Antibody Fv design against a flavodoxin-like domain-containing protein

The target was a flavodoxin-like domain-containing protein from unclassified Chloroflexota.

Target sequence, possibly a single domain of the protein: MSMSNKILVTYASRTGATAGVAEAIAKTLAENGAEVDVYPMQEVFNLTPYHAVIAGSAVQNRQWLPEAMQFIRTHQTELNRKPFAMFLCA

Starting Fv, numbered sequentially along each chain: VH: QVQLVESGGGLVKPGGSLRLSCAASGFTLSDHRMNWVRQAPGKGLEWVGRIKAKSQGSTTDHAAPVKGRFAISRDDSENTLYLQMNSLKTEDTAVYYCTTDSGLFTSSSKSREPVWGQGTMVTVSS VL: DIQMTQSPSSLSASVGDRVTITCRAGQSFILSFNWYQQKPGKAPKLLIYAADYLQSGVPSRFSGSGSGTDFTLTISSLQREDFATYYCQQSRSYWSFGGGTKVEIK

All structures and binding effects described here were computed rather than measured.

The first trial put alanine in place of H:Phe105 in CDR-H3 (H: and L: mark the heavy and light chains, and target residues have no prefix). It was predicted to weaken binding. Neither the variant nor the starting design could be placed reliably on the target, so no particular contact explained the cost of removing the aromatic ring. The starting design remained the parent, meaning the best design so far and the basis for the next trial.

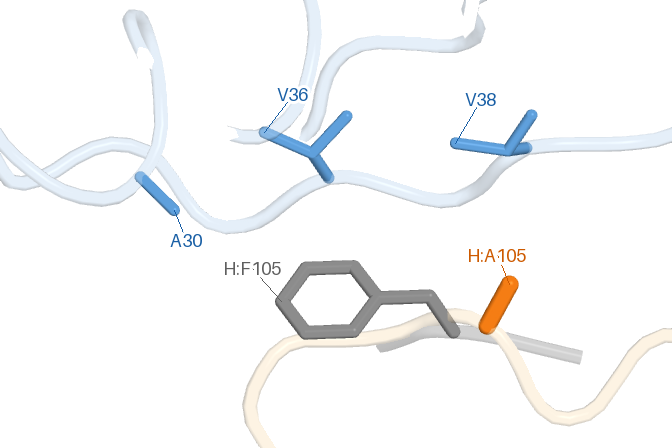
Alanine in place of H:Phe105, with the old side chain in gray, the new one in orange and target residues Ala30, Val36 and Val38 in blue. Each close-up shows one of several predicted models, with close polar atoms joined by dashes; only those that persist from model to model count as bonds in the text.

Trial 2 put isoleucine in place of H:Arg33 in CDR-H1, and predicted binding stayed about the same. A long, positive side chain became a branched hydrophobic one, but the binding mode was uncertain with either, which left no contacts to compare. The arginine was kept.

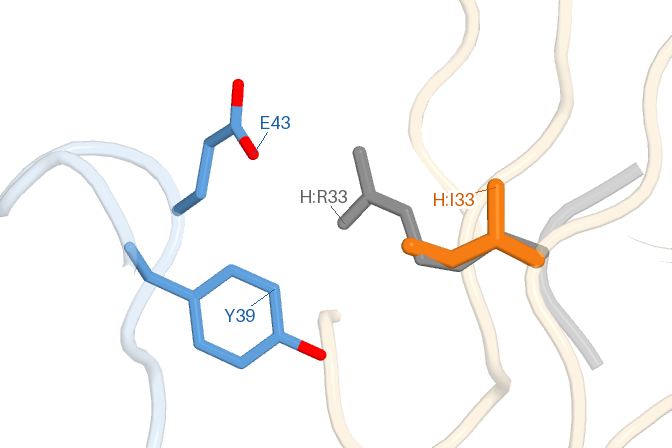
Isoleucine in place of H:Arg33, shown with target residues Tyr39 and Glu43.

In trial 3, leucine in place of L:Phe29 in CDR-L1 was expected to reduce affinity. The position stayed hydrophobic while losing its ring. With no dependable model of the complex before or after, the reason remained unclear, and the parent was unchanged.

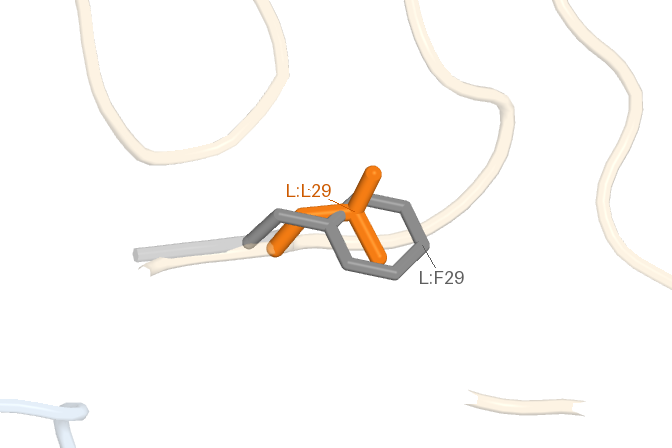
Leucine in place of L:Phe29, with the old binder overlaid on the new pose and no target residue near enough to draw.

Trial 4 introduced tryptophan in place of L:Arg92 in CDR-L3, and the variant was predicted to bind worse. The replacement removed a positive charge and added a bulky, rigid ring. Either could have mattered, but the placement of the Fv was still too uncertain to say. It was not kept.

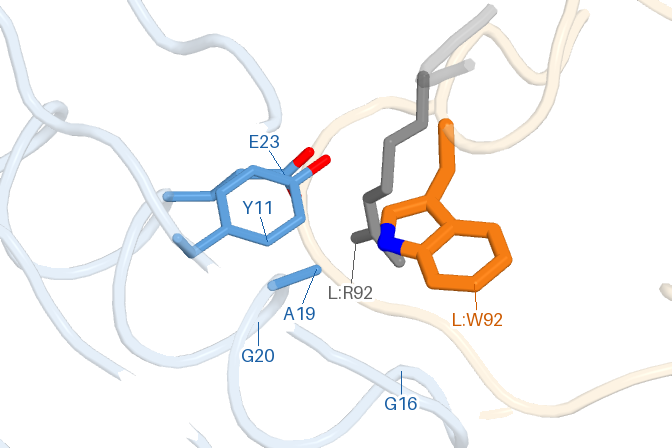
Tryptophan in place of L:Arg92, with Tyr11, Gly16, Ala19, Gly20 and Glu23 of the target.

Trial 5 put valine in place of L:Ile30 in CDR-L1, and the modelled interaction got stronger. The Fv, poorly defined on the target with isoleucine, now took up a clear position. L:Val30 lay against Glu23, Ala24 and Lys27 on a target helix and made a backbone hydrogen bond to Glu23. Valine keeps the branching of isoleucine but is one carbon smaller, which may have let the loop settle closer to the helix. This variant became the parent.

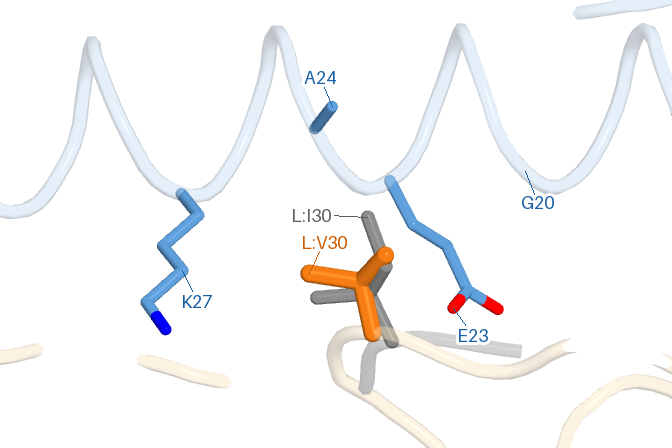
Valine in place of L:Ile30, with target residues Gly20, Glu23, Ala24 and Lys27.

In trial 6, alanine in place of H:Ser108 in CDR-H3 left the expected affinity essentially unchanged. Neither residue made a lasting contact with the target, so the serine hydroxyl apparently contributed little to the interface. The parent kept its serine.

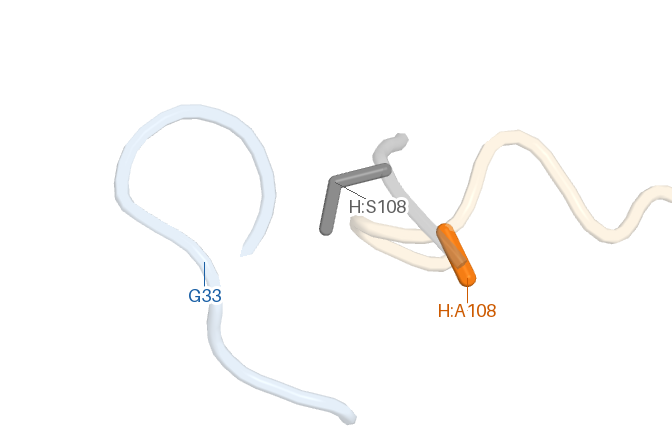
Alanine in place of H:Ser108, shown with Gly33 of the target.

Trial 7, with leucine in place of H:Lys52 in CDR-H2, was predicted to strengthen binding greatly. The lysine had rested against Glu43 without forming a salt bridge, and leucine maintained that contact. Elsewhere, H:Asp61 no longer sat close to the like-charged Glu43, and L:Leu31 lost its contact with Ala26. Burying a lysine without pairing its charge is costly, so an uncharged side chain may have filled the space more cheaply. Less repulsion between the acidic residues could also have helped. H:Leu52 was carried forward with L:Val30.

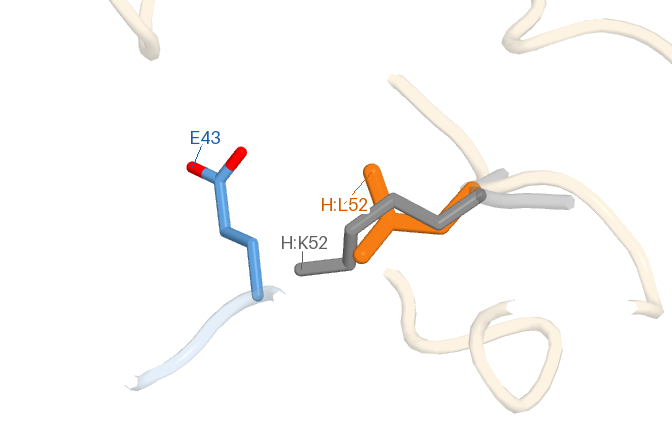
Leucine in place of H:Lys52, shown with target residue Glu43.

Trial 8 combined leucine in place of L:Val30 with alanine in place of L:Leu31, and the modelled interaction got much weaker. L:Leu30 still touched Lys27 but lost the valine's contacts with Glu23 and Ala24, including the backbone hydrogen bond. L:Ala31 kept its own backbone hydrogen bond and contact with Glu23 but no longer reached Lys27. The hydrogen bond from L:Tyr53 to Glu31 also disappeared, while H:Arg33 gained one to Tyr39. Enlarging one residue and shrinking its neighbor probably spoiled the fit of CDR-L1 to the helix, although their separate effects were unknown. Neither replacement was kept.

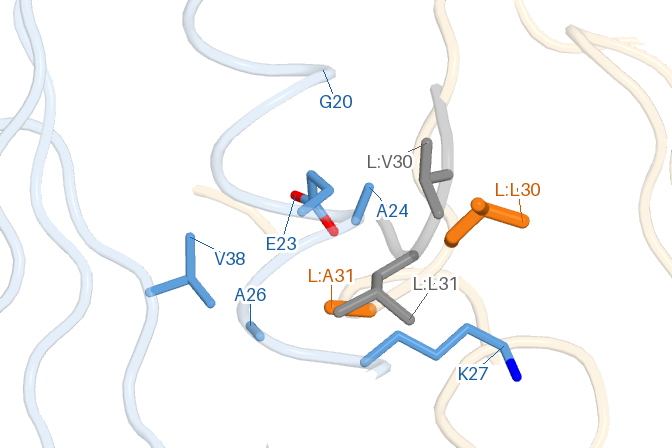
Leucine in place of L:Val30 and alanine in place of L:Leu31, with target residues Gly20, Glu23, Ala24, Ala26, Lys27 and Val38.

Trial 9 put aspartate in place of H:Ser55 in CDR-H2, with no appreciable change in predicted binding. The serine had only grazed Phe45 and Asn46 in a target loop. The aspartate made a backbone hydrogen bond to Asn46, and L:Leu31 regained its contact with Ala26. These added contacts brought no evident advantage, and the parent stayed as it was.

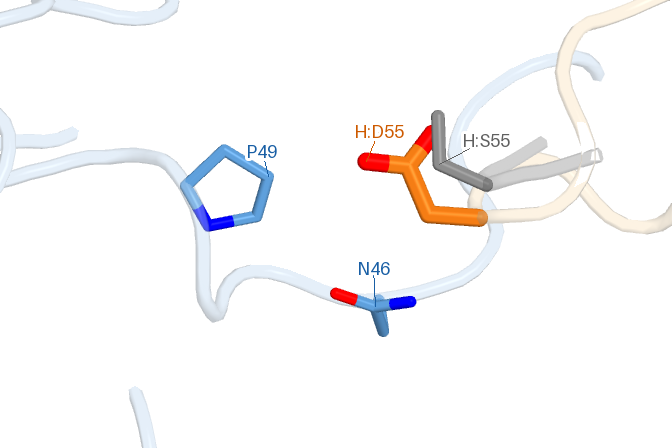
Aspartate in place of H:Ser55, with Asn46 and Pro49 of the target.

Trial 10 paired aspartate in place of H:His32 with arginine in place of L:Ser32, and together they were expected to enhance affinity. In CDR-H1, neither the histidine nor the aspartate engaged the target consistently. In CDR-L1, the serine had hydrogen bonded to Glu23, whereas the arginine lay against Glu23 and reached the backbone of Val38 with a hydrogen bond. A long, positive side chain plausibly suited a site between an acidic helix residue and a strand, but the replacements were not tested separately and neither could be given the credit. Both entered the parent.

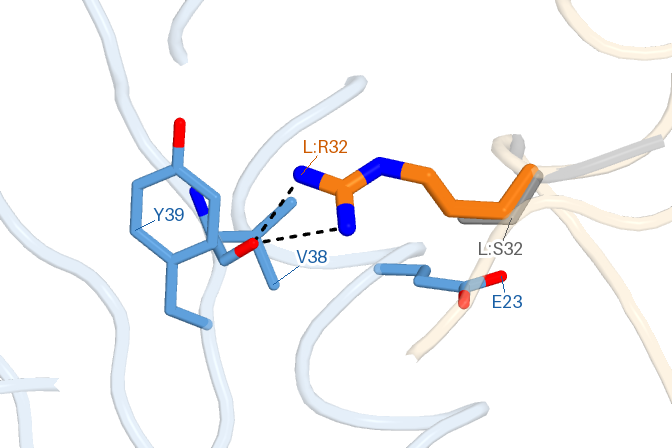
Arginine in place of L:Ser32, with target residues Glu23, Val38 and Tyr39.

Trial 11 repeated aspartate in place of H:Ser55 on this new parent, and the modelled interaction was about as strong as before. The serine now already made a backbone hydrogen bond to Asn46, and aspartate simply preserved it. That bond apparently did not depend on which of these small polar residues was present. Serine was retained.

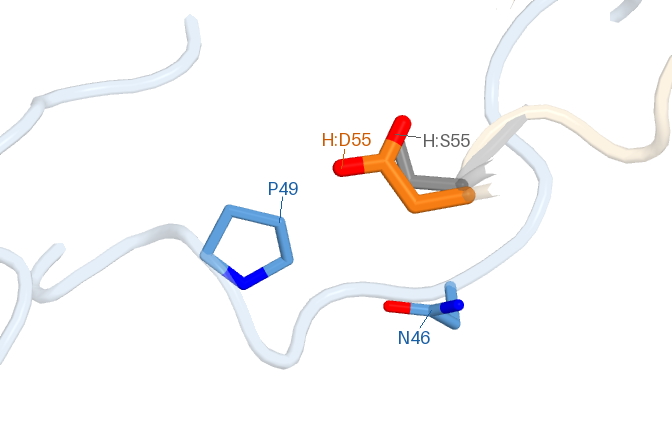
Aspartate in place of H:Ser55 in trial 11, shown with target residues Asn46 and Pro49.

In trial 12, asparagine in place of L:Arg92 was predicted to weaken binding severely. In the parent, the arginine rested on Ala19 and formed a salt bridge with Glu23. With asparagine, the Fv no longer had a well-defined position on the target. The short, neutral amide offers neither the reach nor the charge of arginine, which suggested that these contacts helped anchor the complex. The replacement was dropped.

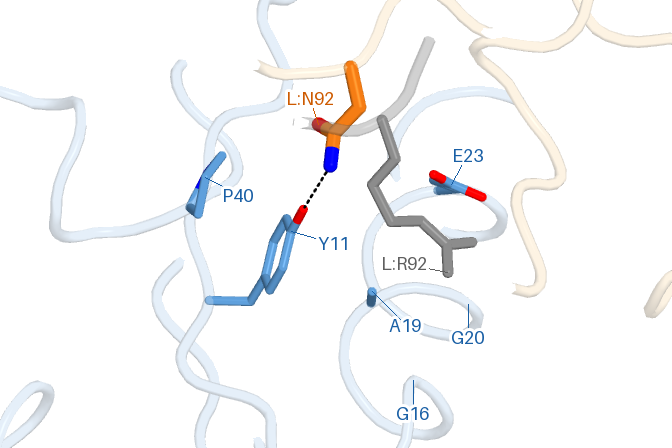
Asparagine in place of L:Arg92, with target residues Tyr11, Gly16, Ala19, Gly20, Glu23 and Pro40.

Trial 13 put glycine in place of L:Phe29 and aspartate in place of L:Leu31, and the variant was predicted to bind far worse. The phenylalanine had only brushed Glu23, and the glycine had no persistent contact. L:Leu31 had lain against Glu23 and Lys27 with a backbone hydrogen bond to Glu23. The Fv now sat differently, leaving L:Asp31 in marginal contact with Tyr11, Ser13 and Pro40. Repulsion between aspartate and Glu23, a loop loosened by glycine, or both could have caused the shift. The parent was retained.

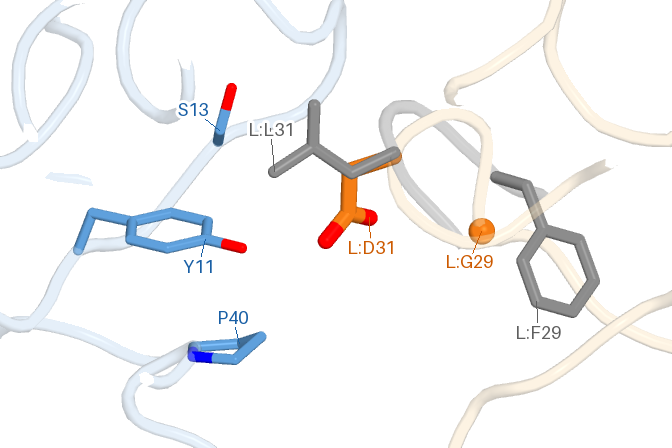
Aspartate in place of L:Leu31 and glycine in place of L:Phe29, with the old binder overlaid on the new pose and target residues Tyr11, Ser13 and Pro40 drawn.

Trial 14 introduced histidine in place of both H:Arg50 and H:Leu52 in CDR-H2, which was expected to reduce affinity. H:Arg50 had formed a salt bridge with Glu43, whereas H:His50 made no stable contact. H:His52 touched Glu43, as leucine had, and also Tyr39. Elsewhere, H:Gln56 gained hydrogen bonds to the backbones of Phe45 and Asn46, H:Phe105 came against Glu31, and L:Val30 lost contact with Lys27. Histidine is shorter than arginine and mostly neutral, so the missing salt bridge may have outweighed the gains, though the trial did not isolate it. Neither histidine was carried forward.

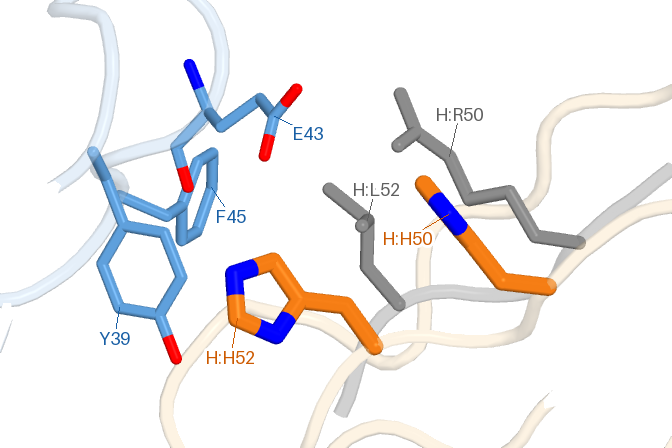
Histidine in place of both H:Arg50 and H:Leu52, with Tyr39, Glu43 and Phe45 of the target.

Trial 15 put histidine in place of L:Arg92, and the modelled interaction became far weaker. The salt bridge with Glu23 gave way to a hydrogen bond, and the Ala19 contact was lost. L:Val30 also came away from Ala24 and Lys27. On the heavy chain, H:Ser55 gained a backbone-to-backbone hydrogen bond with Asn46 and a contact with Pro49, and H:Gln56 met Tyr39, but these did not compensate. Taken with tryptophan and asparagine, histidine pointed to a need for a long, positive side chain here, with hydrogen bonding alone insufficient. The arginine stayed.

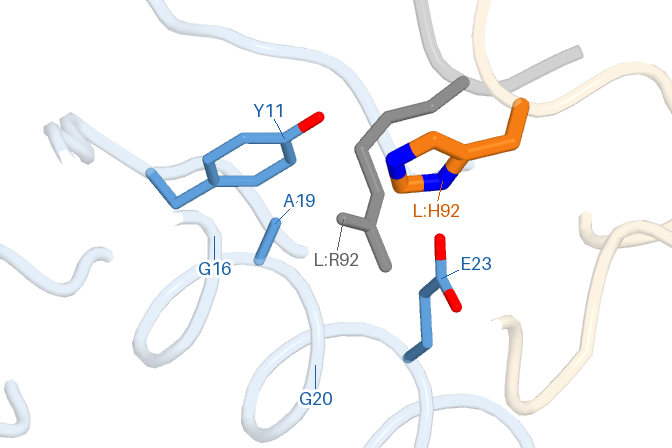
Histidine in place of L:Arg92, with target residues Tyr11, Gly16, Ala19, Gly20 and Glu23.

In trial 16, phenylalanine in place of L:Leu31 was expected to reduce affinity sharply. The ring touched Glu23 and Val38, but the leucine's backbone hydrogen bond to Glu23 and its contact with Lys27 were gone. Both residues are hydrophobic, so size and shape were the likely cause. The alanine and aspartate tried here in paired replacements had also lost Lys27, consistent with a site that fitted leucine closely. Leucine was kept.

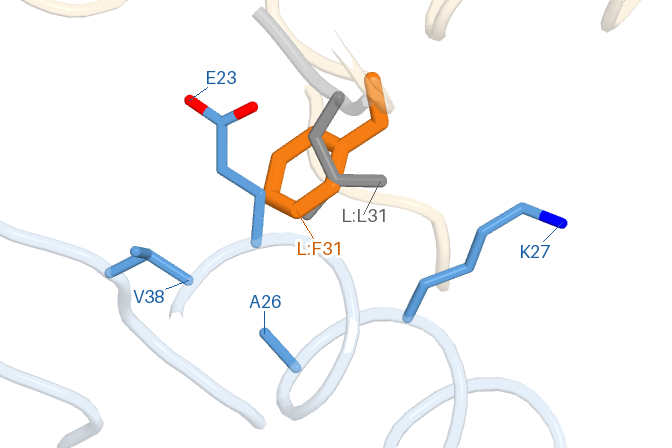
Phenylalanine in place of L:Leu31, with Glu23, Ala26, Lys27 and Val38 of the target.

Trial 17 put asparagine in place of H:Gln56 in CDR-H2, and the variant was predicted to bind about as well as the parent. The glutamine had made only glancing contact with Tyr39, Glu43 and Phe45. The shorter amide hydrogen bonded to the backbone of Glu43, and H:Phe105 gained a contact with Lys27. A hydrogen bond at the edge of an interface often just replaces one to water, which might explain the lack of effect. The replacement was not adopted.

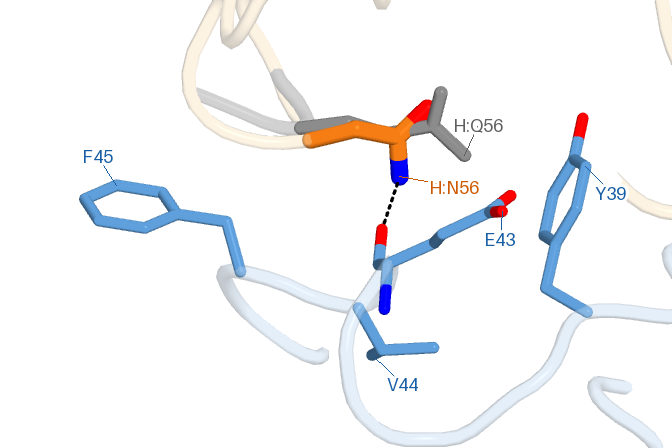
Asparagine in place of H:Gln56, with target residues Tyr39, Glu43, Val44 and Phe45.

The best design overall came from trial 10 and was predicted to bind far better than the starting Fv, with a confidently modelled interface. It carried valine in place of L:Ile30, leucine in place of H:Lys52, aspartate in place of H:His32 and arginine in place of L:Ser32.

Final Fv: VH: QVQLVESGGGLVKPGGSLRLSCAASGFTLSDDRMNWVRQAPGKGLEWVGRILAKSQGSTTDHAAPVKGRFAISRDDSENTLYLQMNSLKTEDTAVYYCTTDSGLFTSSSKSREPVWGQGTMVTVSS VL: DIQMTQSPSSLSASVGDRVTITCRAGQSFVLRFNWYQQKPGKAPKLLIYAADYLQSGVPSRFSGSGSGTDFTLTISSLQREDFATYYCQQSRSYWSFGGGTKVEIK

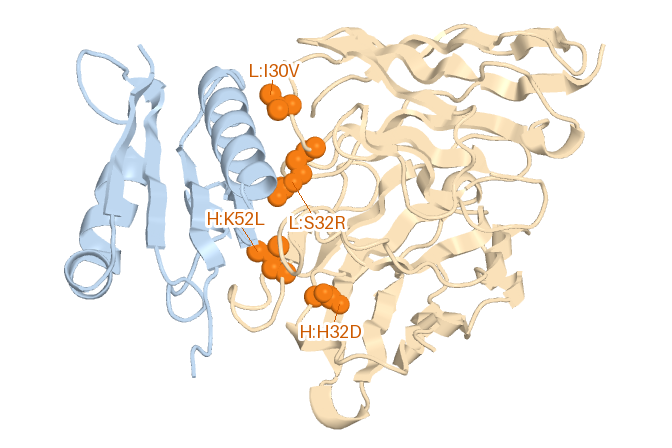
The whole final complex, with the target in pale blue, the binder in pale orange and the side chains that differ from the start as orange spheres.

The predictions favored a binder that met the target's Glu23 and Glu43 with arginines, flanked by closely fitting aliphatic residues. At Glu23, L:Arg92 supplied the salt bridge, while L:Val30 and L:Leu31 made backbone hydrogen bonds and covered the helix as far as Lys27. L:Arg32 spanned from Glu23 to the Val38 backbone, though its predicted benefit was seen only together with H:Asp32. At Glu43, H:Arg33 and H:Arg50 formed salt bridges, L:Ser93 added a hydrogen bond, and the uncharged H:Leu52 was strongly preferred to lysine. The importance of H:Arg33, which also touched Tyr39, remained open because it was varied only before the binding mode was defined. Around these sites, H:Phe105 lay on Ala30 and bonded backbone to backbone with Val36, L:Tyr53 touched Lys27 and hydrogen bonded to Glu31, and L:Gln27 contacted Thr15.

The predictions disfavored trading L:Arg92 for a neutral residue, putting bulkier side chains in place of L:Val30 or L:Leu31 and, at least in the starting design, removing the rings of H:Phe105 or L:Phe29. Paired replacements that made L:Leu31 small or acidic, or that removed H:Arg50, were also predicted to weaken binding. The replacements tried at H:Ser55, H:Gln56 and H:Ser108 made little predicted difference, even where they added a hydrogen bond.